The target is a DUF4325 domain-containing protein from Psychrilyobacter.

Target sequence: MVIVVKNFIDQDAEVLYLNIMNNLKRDVKITLDFKGIEKTTYDFLENTVGKVIEEKGFESIQNNIRFRNVDTGIKEMLSKLIKDMNKK

Starting nanobody (VHH), numbered sequentially along the chain: QVQLVESGGGLVQAGGSLRLSCAASGFTISNSVLTWYRQAPGKEREWVAAISRTENRTHYADSVKGRFTISRDNAKNTVYLQMNSLKPEDTAVYYCNVIRKRSSGSVDSYWGQGTQVTVSA

Every structure and every effect on binding described here is a computer prediction, not a measurement.

Step 1 makes the binder mutations T35S/S52Y. T35 in CDR1 only grazes target N19, and S52 in CDR2 lies just within reach of target D12 and V15. The pair is predicted to be damaging, so the starting design remains the incumbent. The variant has no reliable bound model. A tyrosine may be too large for the space around the serine, but this step cannot separate the two mutations.

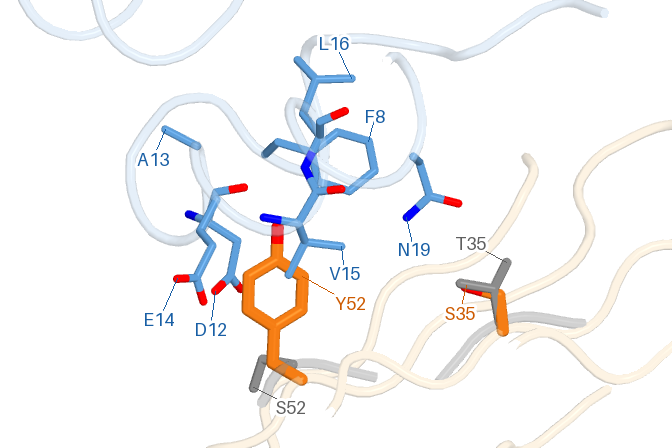
T35S/S52Y laid onto the starting pose near target D12, V15 and N19, with old side chains gray, new ones orange and target residues blue. These views use one predicted model apiece and draw its polar contacts as dashes; the text counts only contacts that most of the models share.

Step 2 is I99L, in CDR3, where the isoleucine rests against L18, N19 and N22 on a target helix. The mutation is predicted to be tolerated, with no clear gain, and is not carried forward. Leucine meets the same residues, and binder R45 picks up a contact with target M1. This patch seems to accept either shape of a medium-sized aliphatic side chain.

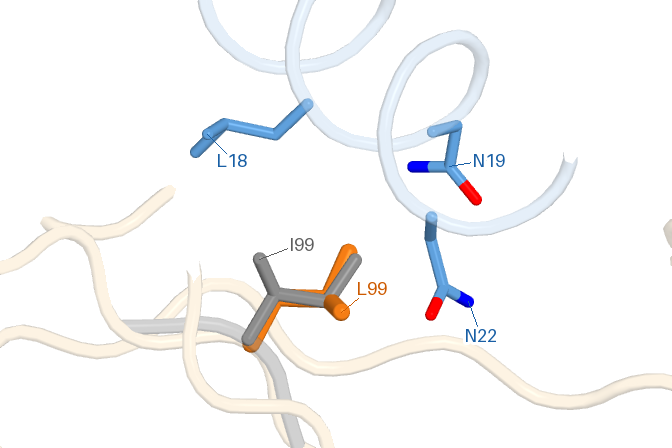
Binder I99L beside target L18, N19 and N22.

Step 3 changes two CDR3 residues with K101V/S109L. K101 lies against target Y17, close to the like charge of target K51, while S109 hydrogen-bonds to target N22. The prediction is that the combination is damaging, and the incumbent stays. The variant cannot be placed on the target with confidence. Both new side chains lack polar groups, which may matter, but the cost cannot be assigned to either.

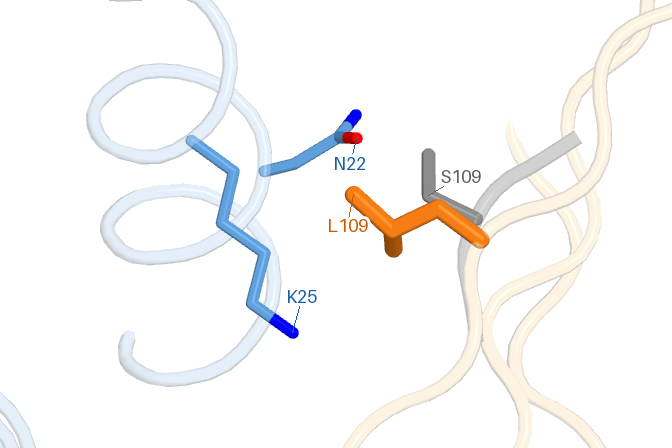
The S109L mutation with target N22 and K25.

Step 4 tries H59I in CDR2. The histidine touches target F8, D12 and V15, and hydrogen-bonds to D12 and the backbone of N7. This mutation is predicted to be advantageous, and the variant becomes the incumbent. I59 gives up the hydrogen bonds and packs against target N7, F8, D12 and V15, while binder R57 loses its packing on D12. A branched nonpolar side chain probably suits the surface around F8 and V15 better. Hydrogen bonds at an interface replace bonds to water, so their net value can be small.

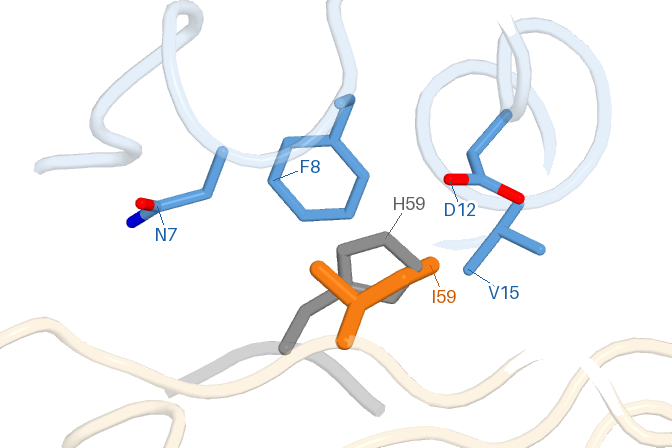
Binder H59I among target N7, F8, D12 and V15.

Step 5 applies I59Y/S109I. I59 covers target N7, F8, D12 and V15, and S109 still hydrogen-bonds to target N22. Together the mutations are predicted to be severely damaging, and neither is kept. No dependable complex emerges. Tyrosine could crowd the patch that isoleucine fits, and an isoleucine at 109 cannot make the serine's hydrogen bond, but either explanation is a guess.

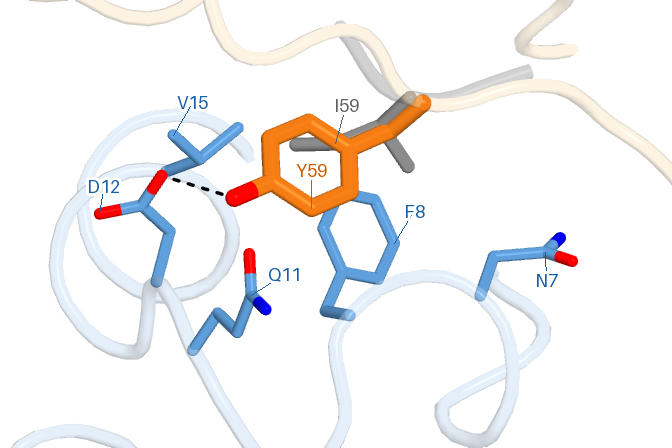
I59Y shown with target N7, F8, Q11, D12 and V15.

Step 6 is N97L, at the start of CDR3, where the asparagine forms a hydrogen bond with target N22. Leucine is predicted to be damaging here, so N97 stays. L97 still touches N22 but no longer bonds to it. Added packing, by binder W47 on target N7 and binder S109 on N22, does not make up the difference. The target's amide likely needs a polar partner at this position.

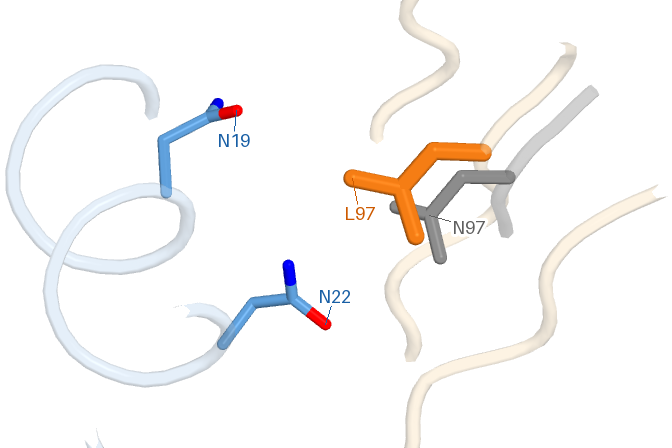
Binder N97L next to target N19 and N22.

Step 7 combines N97P/D108N in CDR3. N97 has its hydrogen bond to target N22, and D108 only brushes target K25. The predicted effect is strongly damaging, leaving the incumbent in place. There is no trustworthy pose to inspect. Proline would remove the polar side chain and could distort the strand leading into CDR3, although a contribution from D108N cannot be excluded.

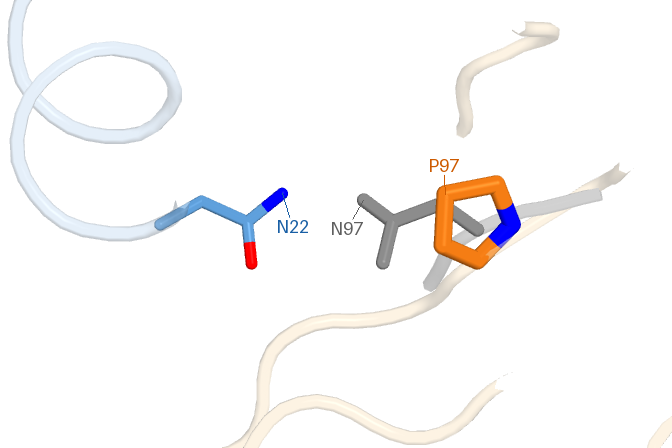
N97P laid onto the incumbent's pose, beside target N22.

Step 8 tests S52Y alone. In the incumbent, this CDR2 serine makes only glancing contact with target V15. The mutation is predicted to be highly damaging and is dropped. As in step 1, no convincing bound arrangement is found, and this time the tyrosine is the only change. The likely cause is lack of room: a residue with little contact can still sit too near the target to be enlarged.

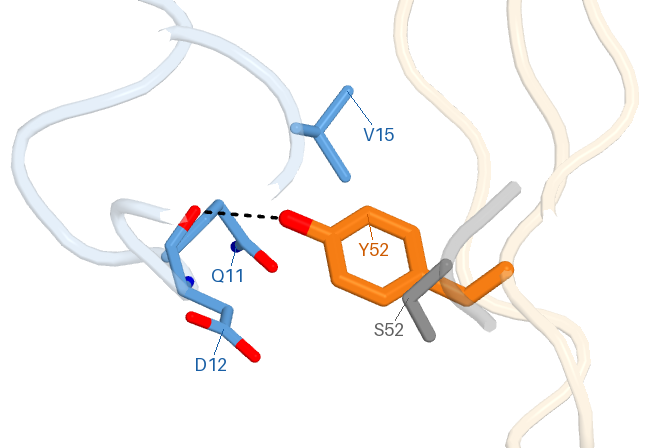
Binder S52Y near target Q11, D12 and V15.

Step 9 makes I59H/K101R. I59 sits on target N7, F8, D12 and V15, whereas K101 has no consistent target contact in the incumbent. The pair is predicted to be damaging and is set aside. H59 regains its hydrogen bonds to D12 and the N7 backbone but misses V15, and binder R57 again packs on D12. R101 lies against target Y17, near the positive charge of target K51. Undoing step 4 plausibly explains some of the loss, and charge repulsion may add to it.

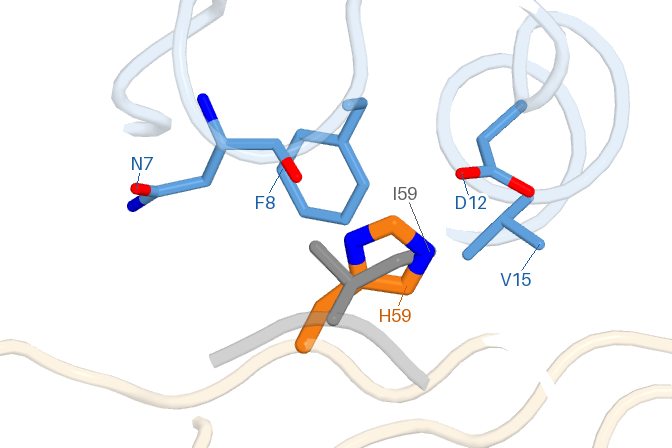
The I59H mutation with target N7, F8, D12 and V15.

Step 10 is R53K in CDR2. The arginine both packs against target E14 and forms a salt bridge with it. The swap is predicted to be damaging, and the incumbent keeps R53. Lysine preserves the salt bridge but not the packing, and binder R57 stops packing on target Q11. Charge alone appears insufficient, perhaps because arginine's broad, flat guanidinium group offers a contact surface that lysine lacks.

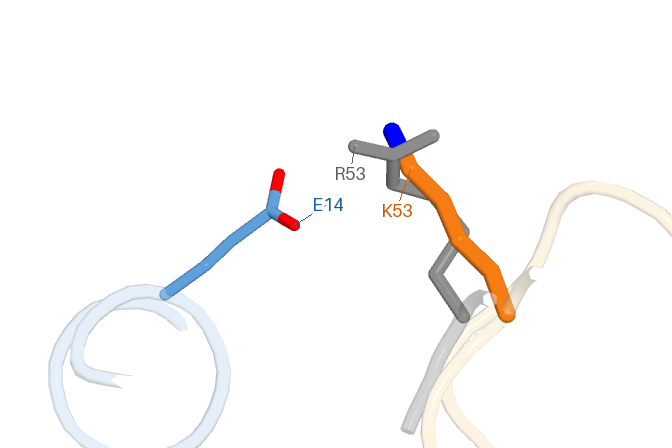
Binder R53K opposite target E14.

Step 11 pairs S32A/I59H. S32 in CDR1 has no persistent contact with the target, while I59 occupies the target patch of N7, F8, D12 and V15. This variant is predicted to be damaging, so the incumbent holds. A32 also stays out of contact, and H59 again makes its hydrogen bonds without reaching V15. Binder Y37 gains a hydrogen bond to target N22, and binder R57 packs on D12. Given step 4, the histidine is the likelier cause.

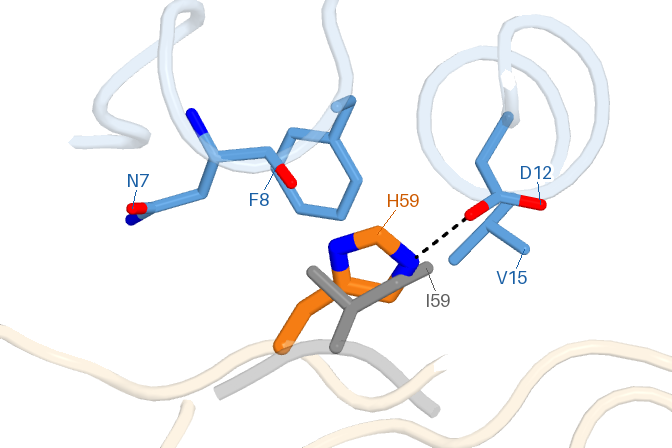
I59H against target N7, F8, D12 and V15.

Step 12 introduces S106A/S109Y in CDR3. S106 makes no lasting target contact, and S109 hydrogen-bonds to target N22. The combination is predicted to be advantageous, and both mutations join H59I in the incumbent. Y109 spreads over target M21, N22 and K25, while A106 remains off the interface. Binder W111 gains a hydrogen bond to N22, and binder V33 loses contact with target L18. The ring's wider coverage of the helix is a plausible source of the gain, though neither mutation is tested alone.

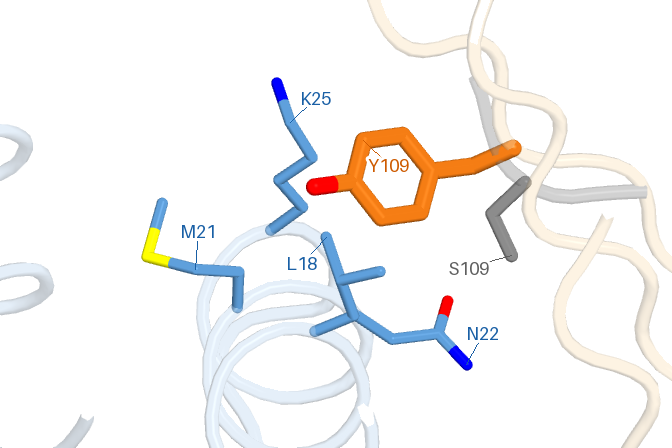
Binder S109Y alongside target L18, M21, N22 and K25.

Step 13 tries K101N. In the current incumbent, this CDR3 lysine forms a salt bridge with target E14. Asparagine is predicted to be severely damaging, and K101 is retained. N101 reaches E14 with a neutral hydrogen bond instead, and binder K65 loses its hydrogen bond to target N7. The result suggests that a long, positively charged side chain is valuable beside this glutamate.

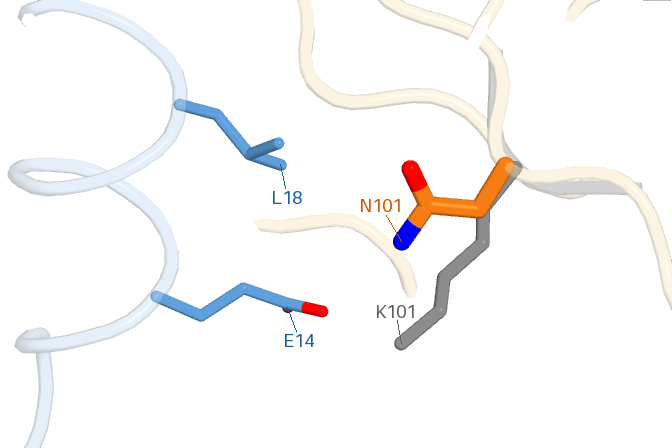
The K101N mutation near target E14 and L18.

Step 14 is I99Y, at the CDR3 position that lies on target L18, N19 and N22. It is predicted to be very damaging, and the incumbent is unchanged. The variant yields no credible bound pose. Since leucine is tolerated in step 2, the likely problem is that a longer, rigid aromatic side chain does not fit against this part of the helix.

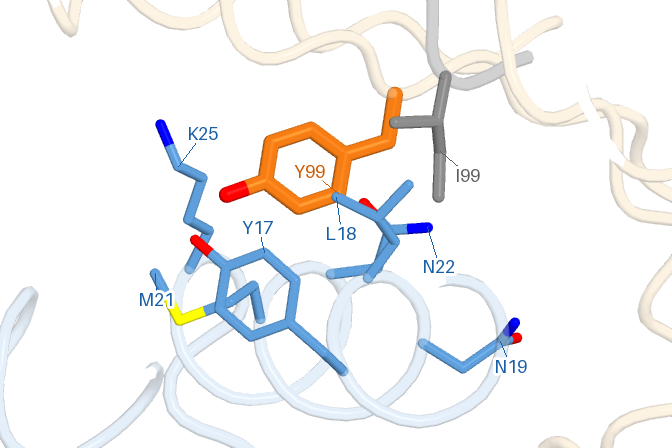
Binder I99Y with target Y17, L18, N19, M21, N22 and K25.

Step 15 makes N97S, replacing the CDR3 asparagine that hydrogen-bonds to target N22. Serine is predicted to be advantageous, so the incumbent now carries H59I/N97S/S106A/S109Y. S97 bonds to the same target residue, and the contacts alone do not explain the gain. A smaller polar group may make that bond with less crowding, which would also agree with the losses seen in the leucine and proline variants.

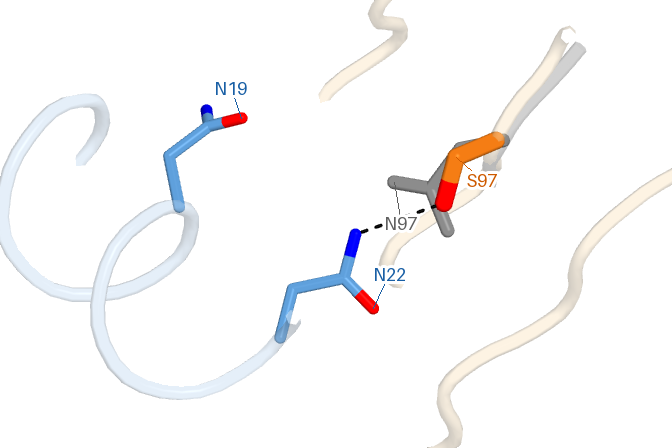
N97S shown beside target N19 and N22.

Step 16 applies R53K/I59V in CDR2. R53 packs on target E14 and pairs with its charge, and I59 contacts target N7, F8, D12 and V15. The prediction for the pair is damaging, and neither mutation is adopted. K53 keeps only the salt bridge, and the shorter V59 no longer reaches V15, although binder D62 gains a hydrogen bond to N7. R53K is already unfavorable alone in step 10, so the valine's own effect is uncertain.

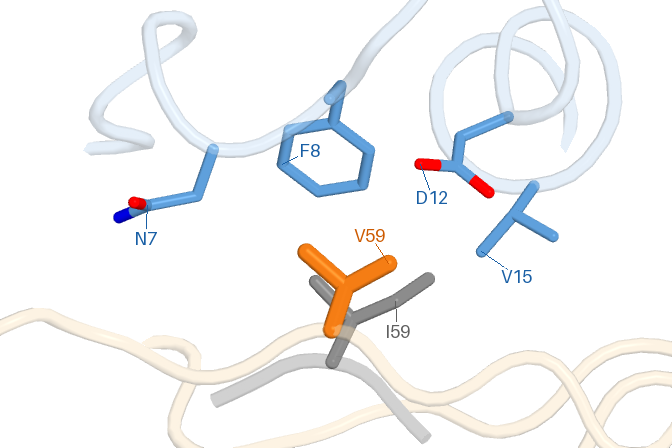
Binder I59V among target N7, F8, D12 and V15.

Step 17 tests I59K, changing only the isoleucine that lies across target N7, F8, D12 and V15. Lysine is predicted to be damaging, and I59 stays. K59 packs on D12 and forms a salt bridge with it, but leaves N7, F8 and V15. The new charge pair apparently cannot repay the loss of nonpolar packing across the patch.

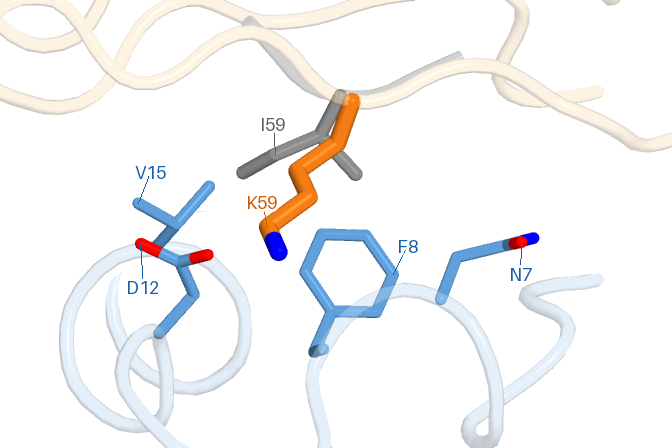
The I59K mutation beside target N7, F8, D12 and V15.

Step 18 combines R57T/I59H in CDR2. R57 lies against target Q11, hydrogen-bonds to its side chain and backbone, and forms a salt bridge with target D12. I59 covers target N7, F8, D12 and V15. These mutations are predicted to be damaging together, and the incumbent stands. T57 merely touches D12, while H59 recovers its hydrogen bonds and loses V15. Both changes may contribute, since threonine has neither the reach nor the charge of arginine.

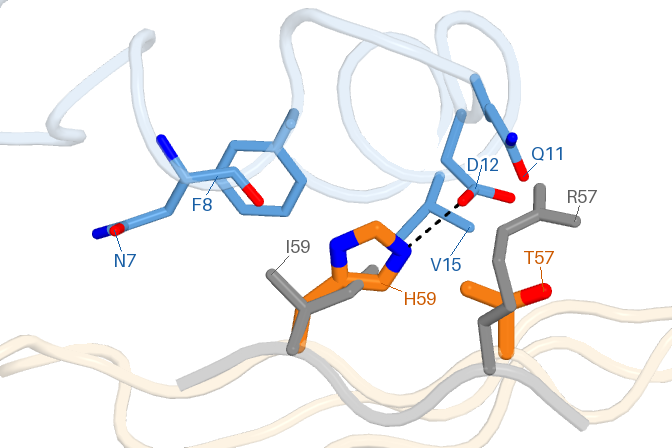
Binder R57T/I59H with target N7, F8, Q11, D12 and V15.

Step 19 is R57N alone, replacing the arginine that engages Q11 and D12 in a target loop. It is predicted to be damaging, so R57 is kept. N57 makes only faint contact with Q11, and the salt bridge is gone. Nearby, binder I59 shifts its packing from D12 to Q11, and binder R53 stops packing on target E14. Arginine's length and charge probably secure this loop and may help position the neighboring side chains.

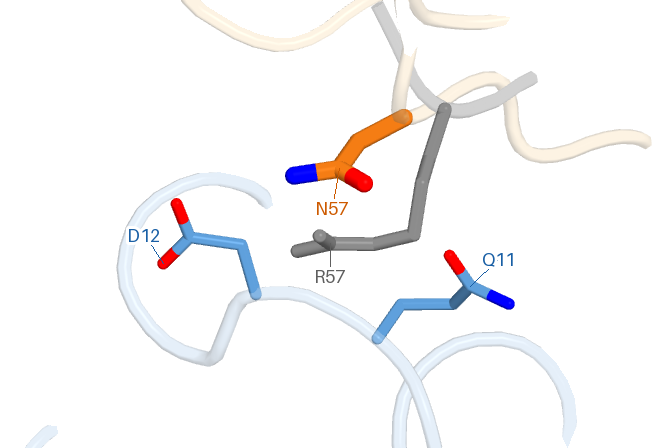
R57N next to target Q11 and D12.

The best design overall is the incumbent from step 15, carrying H59I/N97S/S106A/S109Y. Relative to the start, this set of mutations is predicted to be strongly advantageous, and the interface is modelled with confidence.

Final sequence: QVQLVESGGGLVQAGGSLRLSCAASGFTISNSVLTWYRQAPGKEREWVAAISRTENRTIYADSVKGRFTISRDNAKNTVYLQMNSLKPEDTAVYYCSVIRKRSSGAVDYYWGQGTQVTVSA

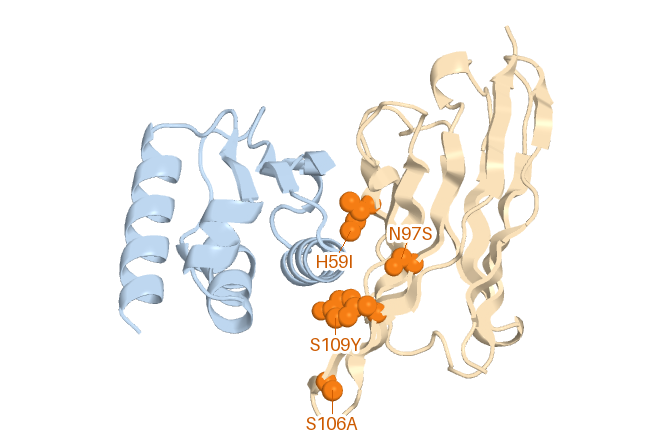
The whole final complex, with the target pale blue, the binder pale orange and the side chains of H59I/N97S/S106A/S109Y as orange spheres.

The predictions favor a binder that meets the target's acidic residues with long, positive side chains: R57 at target Q11 and D12, and R53 and K101 at target E14. They favor medium-sized aliphatic residues on the nonpolar patches, with isoleucine at binder 59 over target F8 and V15, and isoleucine or leucine at binder 99 against target L18. Around target N22, the preference is for a small hydrogen-bonding residue at binder 97 and, tested only together with A106, a tyrosine at 109 that also covers target M21 and K25. The unmutated framework completes the modelled interface: Y37 bonds to target N19, N22 and N23, W47 lies on target M1, N7 and F8, and W111 meets target N22 and R26.

The predictions argue against tyrosine at binder 52 or 99, leucine at 97, histidine or lysine at 59, lysine at 53, and short neutral residues at 57 or 101. On this target, an added hydrogen bond or salt bridge is not expected to strengthen binding if it displaces a side chain that already packs well.